# Mutations in a minibinder against a bacterial ester cyclase

The starting design was a 64-residue minibinder that laid two helices across the β-strands of a bacterial ester cyclase and reached an adjoining target helix. All structures and binding outcomes described here were predicted by computation, not measured.

Target sequence: MQDLLELNKAVVRRFNYEVLQDGNLDSFAEIMHPEFINRTAPPTADNGAQGMINTVKNVLHQAFPGLKVDILEQIAEGDLVSSRKTITGKHTGNLLGIPPTGLDIKIDVMDMVRLKDGQYLEHWGLNTIPLIIAQLKDAAERMAAEK

Starting design: GKTILQIVLEMTDEFEKEALRDYKAAFFPDGNETNPDGREVKRLNLAQVKNFRDATKKFQREQQ

Predicted structure:
Amino acid sequence: MQDLLELNKAVVRRFNYEVLQDGNLDSFAEIMHPEFINRTAPPTADNGAQGMINTVKNVLHQAFPGLKVDILEQIAEGDLVSSRKTITGKHTGNLLGIPPTGLDIKIDVMDMVRLKDGQYLEHWGLNTIPLIIAQLKDAAERMAAEK
Amino acid sequence: GKTILQIVLEMTDEFEKEALRDYKAAFFPDGNETNPDGREVKRLNLAQVKNFRDATKKFQREQQ
Repeated sequence: MQDLLELNKAVVRRFNYEVLQDGNLDSFAEIMHPEFINRTAPPTADNGAQGMINTVKNVLHQAFPGLKVDILEQIAEGDLVSSRKTITGKHTGNLLGIPPTGLDIKIDVMDMVRLKDGQYLEHWGLNTIPLIIAQLKDAAERMAAEK
Repeated sequence: GKTILQIVLEMTDEFEKEALRDYKAAFFPDGNETNPDGREVKRLNLAQVKNFRDATKKFQREQQ
């Protein structure tokens, strides 16, 4: 019981640092269960593993190269791990059509993961990415108006 | 001790406080929430926070 909880927390830490922060695709492939479902994926996005790695690579790392993840709190019980974390970076790439602003950003994240056999089976997430998009769109428009 | 449900709900509360603080700083730096700058300014919609809390409560019942 205790060993399983510590192992599951370690898998979640590995995902956050090796995959979310560092973009390691080999780690991603090892961590994701073949039946993985992101229960809070946007309705227009793939809710499997491909959708999750697309967000990491093609949204987050594109816009915020070199981003850093910090896990602030983590708790495990049964087959579940919940984490509160931040993603910090600098807006130096394109973000969904928004040109780089050079501004520092902080995304707040809260999630819950169900693990099976040391792999991600289900994920529920909550984050402030929509707020960051609005903030950076506003900043980019103001910068464009001043030129 | 605290239950896992209580701990997760407290973590969610911290998330919400930080998100709201960041929103206000970004869009209302002088504290005036009615101050338009000629662009559409929208309040953060935290309905997903409620959905996350509801999912957490469901998981607690499933663990019983």

On binder helix 1, Ile4 and Ile7 rested against target Ile75, Met11 and Phe15 met target Met110, and Phe27 reached the target helix at Leu131, Ala134 and Gln135. From helix 2, Gln48, Phe52 and Phe59 covered a largely hydrophobic target patch that included Met112, Trp124 and Leu126. Each trial made a mutation in the reference, meaning the best design up to that point, and was compared with it.

Trial 1. The mutation p.Asn45Leu replaced a helix 2 asparagine that had no lasting contact with the target. Computed binding went up sharply, and the variant became the reference. Leu45 settled against Thr128 in a target loop. The added nonpolar contact probably contributed, as may leucine's greater tendency to form a helix.

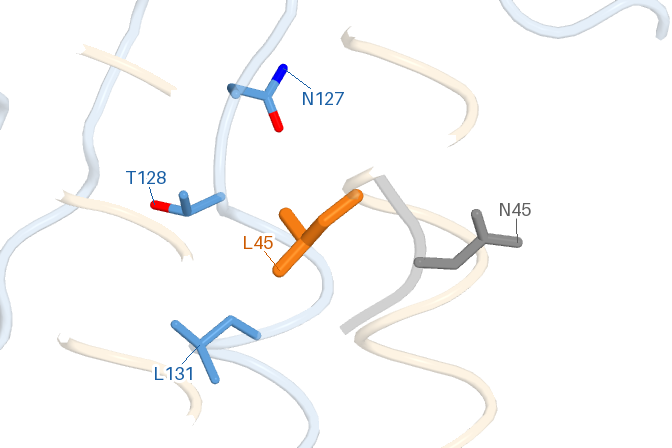
The p.Asn45Leu site, with the old side chain in gray, the new one in orange, and target Asn127, Thr128 and Leu131 in blue. Throughout, dashed lines are the polar contacts of just the one model drawn; the text follows the consensus of the predictions, so the two can differ.

Trial 2. In helix 2, p.Phe52Ile removed a ring that spanned target Met110 to Met112 and Trp124 to Leu126. The change was predicted to be neutral and was not kept. Ile52 still reached target Met110, Trp124 and Leu126, while elsewhere binder Ile4 and Leu44 gained contacts and Met11 and Phe15 lost some. A smaller hydrophobic residue apparently covered the essential part of this patch.

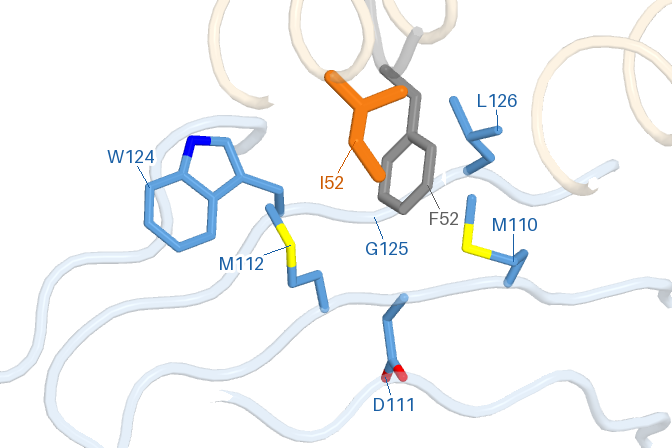
The p.Phe52Ile site with target Met110, Met112, Trp124 and Leu126.

Trial 3. Near the end of helix 2, p.Phe59Leu altered a residue that lay against target Leu80, Met112 and Trp124. It was predicted to be strongly beneficial and was carried forward. Leu59 retained only Trp124, but the binder's Ile4, Leu5 and Leu44 picked up target Leu80, Met112 and Pro130, respectively, as its Val8 and Met11 gave up contacts. The smaller side chain may have let the helices seat better, since its own contacts did not explain the gain.

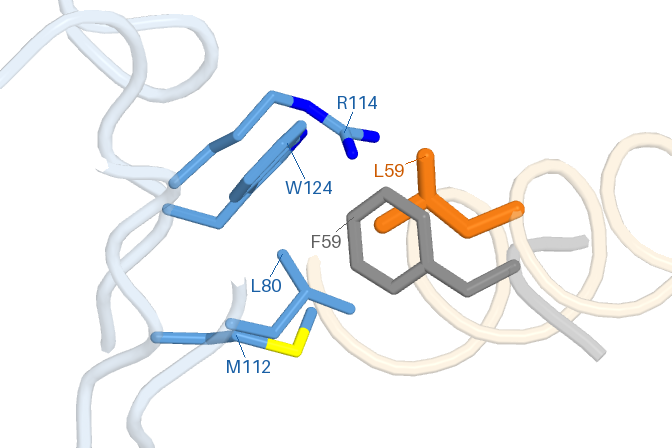
The p.Phe59Leu site with target Leu80, Met112, Arg114 and Trp124.

Trial 4. The mutation p.Ile4Leu moved a side-chain branch at the start of helix 1, where isoleucine touched target Ile75, Ala76, Glu77 and Leu80 and made a backbone hydrogen bond to Glu77. Computed binding held level, and the reference stood. Leucine preserved all these interactions, which suggested that either isomer could fill the space.

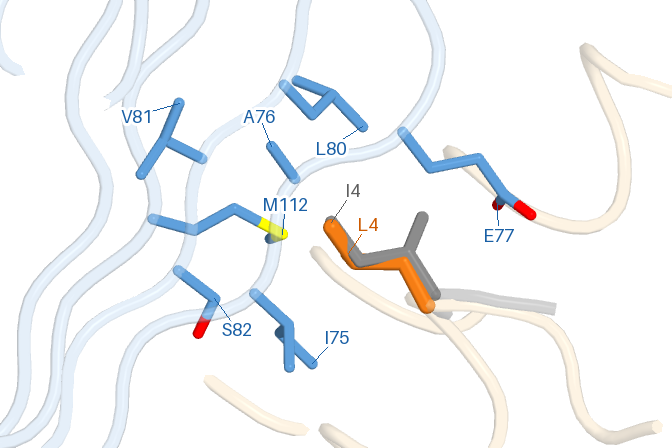
The p.Ile4Leu site with target Ile75, Ala76, Glu77 and Leu80.

Trial 5. With p.Phe15Ser, a small polar residue replaced a helix 1 ring that contacted target Asp108 to Met110 and Leu126 to Thr128. Computed binding fell steeply, so Phe15 stayed. Ser15 touched only target Arg84. Binder Met11 gained neighbours, but Ile4 lost target Ala76, Leu80 and its hydrogen bond to Glu77. Serine probably left the surface beneath the ring uncovered and allowed the helix to shift.

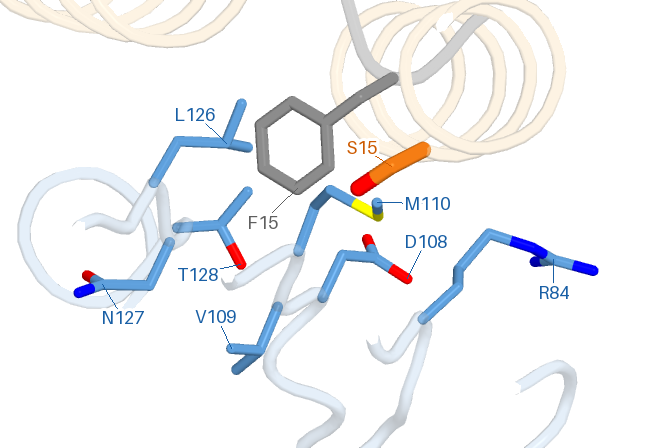
The p.Phe15Ser site with target Arg84, Asp108, Met110, Leu126 and Thr128.

Trial 6. At the binder's C-terminal end, p.Gln63His exchanged a glutamine that made no persistent target contact. The prediction was neutral, and the mutation was dropped. Histidine did not engage the target either, the likely reason that nothing changed.

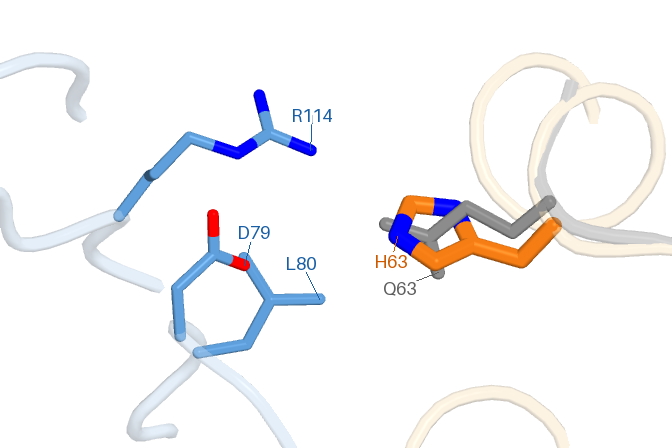
The p.Gln63His site with target Asp79, Leu80 and Arg114.

Trial 7. The mutation p.Ile7His put a polar ring where helix 1 leaned on target Ile75. It was expected neither to help nor to hurt, and Ile7 was retained. His7 kept the Ile75 contact and formed a hydrogen bond to target Glu73. That bond may only have repaid the cost of drawing both polar groups away from water.

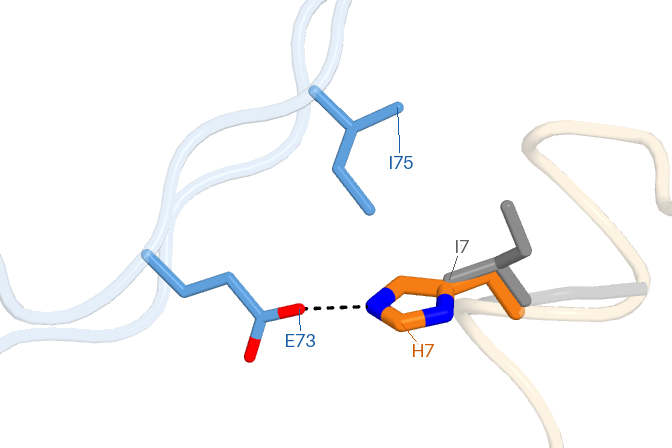
The p.Ile7His site with target Glu73 and Ile75.

Trial 8. Late in helix 1, p.Ala26Gln lengthened a side chain that touched target Gln135. Computed binding was about the same, leaving the reference in place. Gln26 reached target Leu131 as well as Gln135, but restraining a flexible side chain at the rim of the interface may have offset the extra contact.

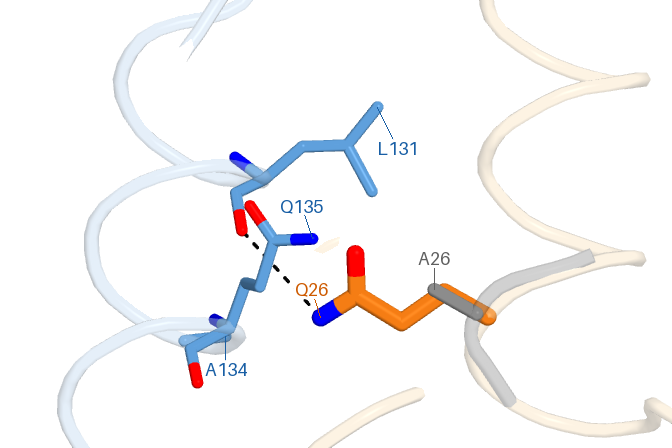
The p.Ala26Gln site with target Leu131, Ala134 and Gln135.

Trial 9. The mutation p.Leu44Glu introduced a negative charge where helix 2 met target Pro130. It was predicted to be neutral and was not adopted. Glu44 still lay against the proline, and its methylene groups plausibly stood in for leucine while the carboxylate remained in water.

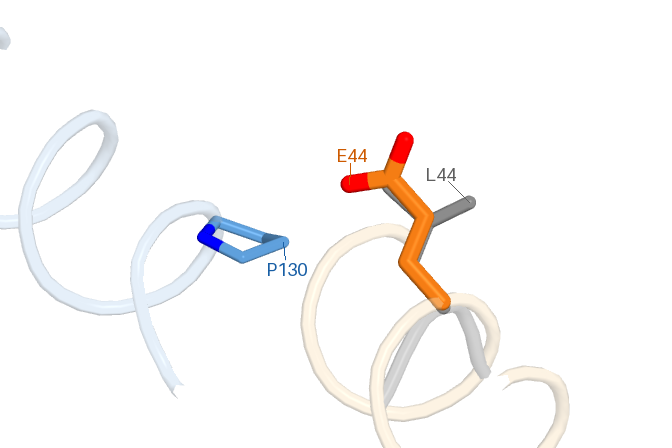
The p.Leu44Glu site with target Pro130.

Trial 10. In helix 1, p.Thr12Ser took a methyl group from a residue that only grazed target Met110. Predicted binding showed no clear change, so Thr12 stayed. Ser12 brushed target Met110 and Leu126, and binder Phe52 lost its contact with target Asp111. The methyl group seemed to contribute little.

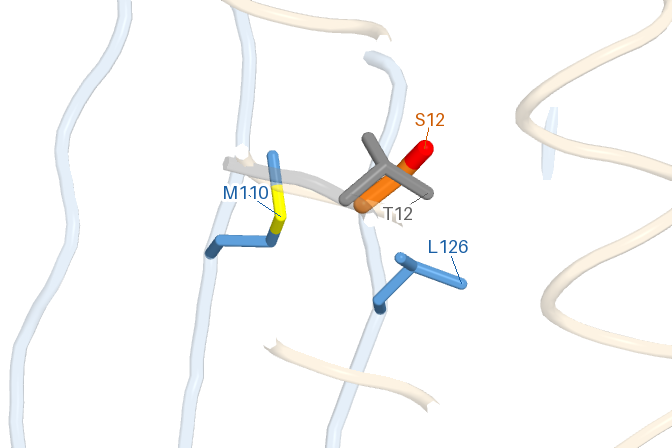
The p.Thr12Ser site with target Met110 and Leu126.

Trial 11. The mutation p.Gln48His replaced a helix 2 glutamine that rested on target Leu126 and hydrogen-bonded to the backbone of Asn127. The computed effect was neutral, and the reference was unchanged. His48 lost the bond and only skimmed target Leu126 and Pro130, while binder Val41 gained target Ala134. Either the bond was worth little or small adjustments elsewhere made up for it.

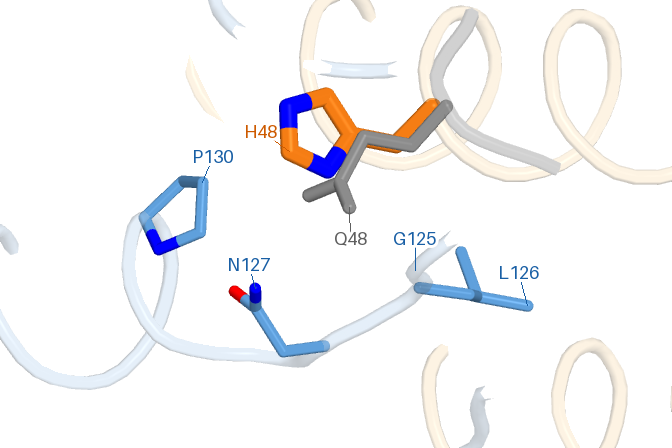
The p.Gln48His site with target Leu126, Asn127 and Pro130.

Trial 12. With p.Phe52Leu, an aliphatic side chain replaced the helix 2 ring, which then covered target Met110, Asp111 and Trp124 to Leu126. Computed binding stayed level, and Phe52 was kept. Leu52 held target Met110, Trp124 and Leu126, just as isoleucine had. This supported the idea that hydrophobic contact mattered more here than aromaticity.

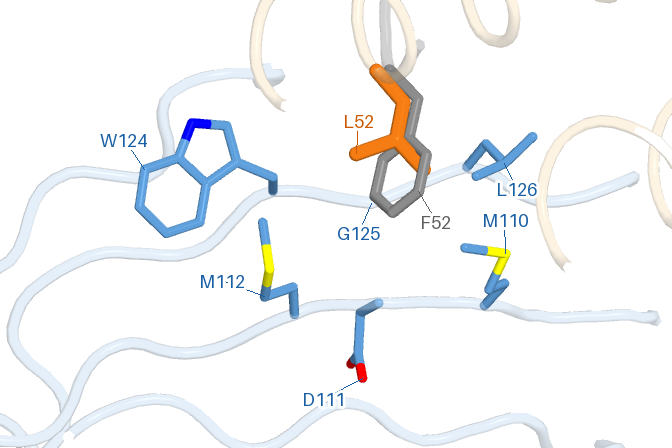
The p.Phe52Leu site with target Met110, Asp111, Trp124 and Leu126.

Trial 13. The mutation p.Thr12Phe placed an aromatic ring in helix 1, where threonine had made only glancing contact with target Met110. It was predicted to be strongly deleterious and was discarded. Phe12 pressed against Met110 and binder Met11 gained contacts, but Ile4 lost target Ala76, Leu80 and the hydrogen bond to Glu77, as in trial 5. Because serine had been tolerated, the likely problem was bulk that displaced helix 1.

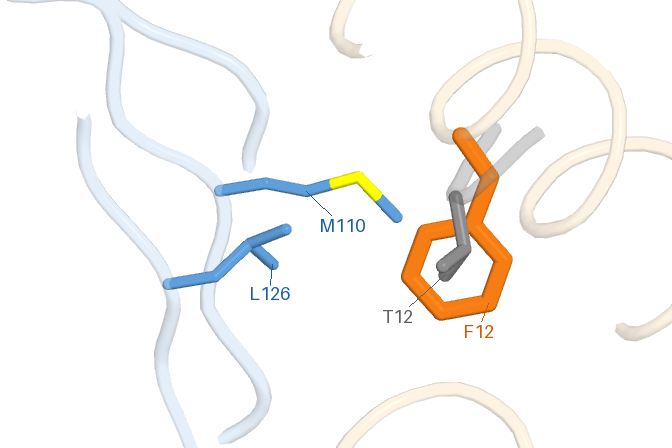
The p.Thr12Phe site with target Met110 and Leu126.

Trial 14. In helix 1, p.Tyr23Thr shortened a residue that, in the reference, lightly brushed target Leu131. Computed binding went up, and this variant became the reference. Thr23 was just as marginal a contact, but binder Phe27 gained target Gln135, and Val41 and Leu45 closed on target Pro130. A hydrogen bond from binder Asn35 to target Asp138 was lost. Removing the ring may have let the surrounding residues fit more closely against the target helix.

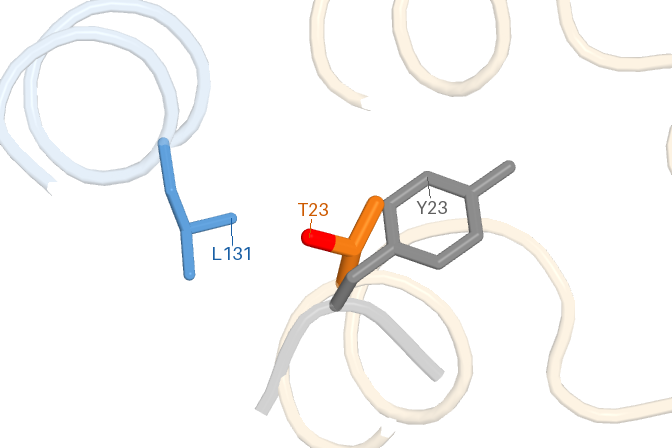
The p.Tyr23Thr site with target Leu131.

Trial 15. The mutation p.Ile4Leu was repeated in the new reference, where Ile4 still touched target Ile75 to Glu77 and Leu80. Again it was predicted to be neutral and was left out. Leu4 kept those contacts and the backbone hydrogen bond to Glu77, consistent with a site indifferent to where the side chain branched.

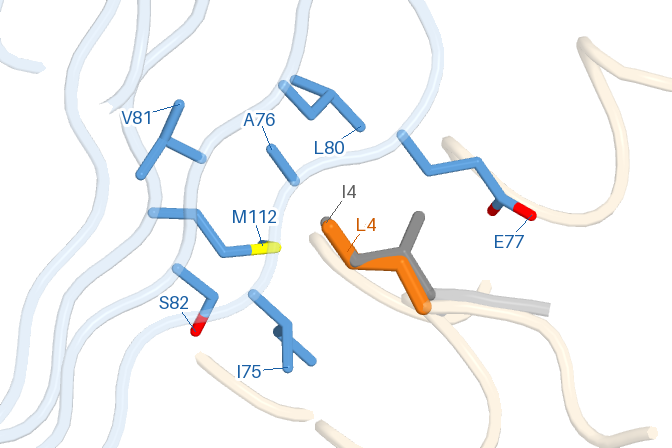
The p.Ile4Leu site with target Ile75, Glu77, Leu80 and Val81.

Trial 16. In helix 2, p.Val49Ala trimmed a valine that scarcely reached target Leu126. No real effect on binding was predicted, and Val49 remained. Ala49 had the same faint contact, although binder Leu45 slipped off target Pro130. Position 49 appeared to bear little of the interface.

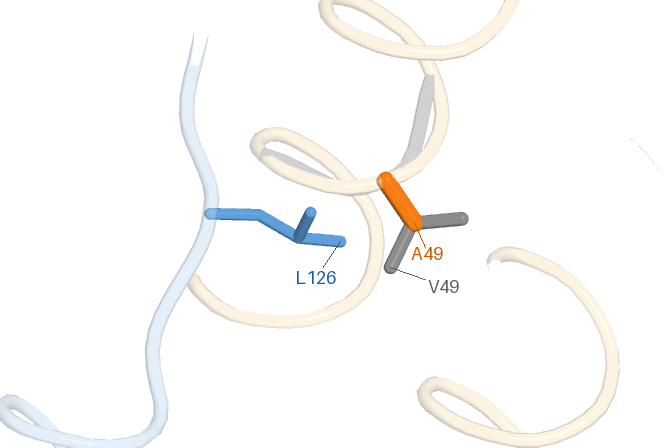
The p.Val49Ala site with target Leu126.

Trial 17. The mutation p.Ala26Phe added a ring where helix 1 met target Gln135. Computed binding hardly moved, so the reference stood. Phe26 touched target Gln135 and Asp138, while neighbouring binder Phe27 lost Gln135. One contact seemed to have been traded for another, and as with glutamine, extra size brought no predicted advantage.

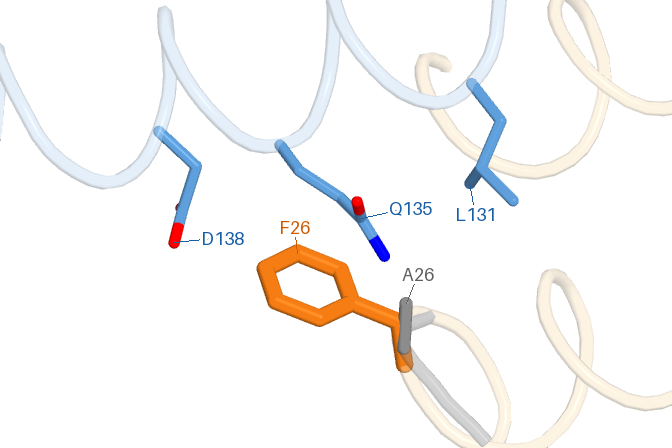
The p.Ala26Phe site with target Leu131, Gln135 and Asp138.

Trial 18. Early in helix 1, p.Leu5His replaced a leucine lying against target Met112. The mutation was expected to make little difference and was not retained. His5 only grazed target Leu80, but binder Val8 and Phe52 took up contact with Met112, which probably compensated.

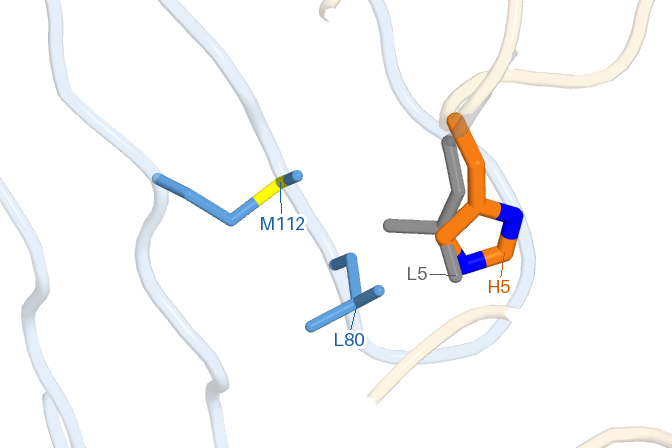
The p.Leu5His site with target Leu80 and Met112.

The best design overall was the variant from trial 14, carrying p.Tyr23Thr, p.Asn45Leu and p.Phe59Leu. Its computed binding was far better than that of the starting design, and its interface was predicted with confidence.

Final design: GKTILQIVLEMTDEFEKEALRDTKAAFFPDGNETNPDGREVKRLLLAQVKNFRDATKKLQREQQ

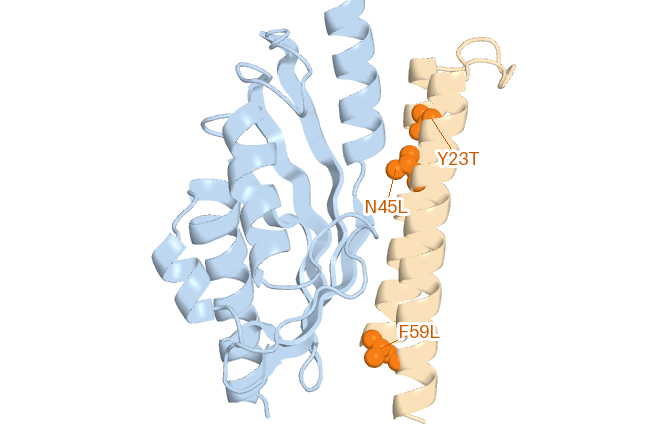
The final complex, with the target in pale blue, the binder in pale orange, and the side chains from p.Tyr23Thr, p.Asn45Leu and p.Phe59Leu as orange spheres.

The predictions favored a binder that covered the target's exposed hydrophobic strand residues, notably Ile75, Met110, Met112, Trp124 and Leu126, with nonpolar side chains of fitting size. On helix 1, the clearest anchor was the large ring of Phe15, though only serine was compared with it. Isoleucine or leucine at position 4 held the end of that helix beside target Glu77. On helix 2, position 52 accepted phenylalanine, isoleucine or leucine, and leucine was strongly preferred over asparagine at 45 and over phenylalanine at 59. Binder Phe27, Val41 and Leu45 covered the target helix from Pro130 to Gln135, and did so more fully with threonine than with tyrosine at 23.

The changes to avoid, according to the predictions, were a small polar residue at binder position 15 and a bulky one at 12, where threonine or serine fitted. Both loosened the modelled contacts of Ile4. Larger side chains at 26 and an added hydrogen bond at 7 brought no computed gain, so the predictions appeared to favor side chains that let both helices sit well over those that merely added local contacts.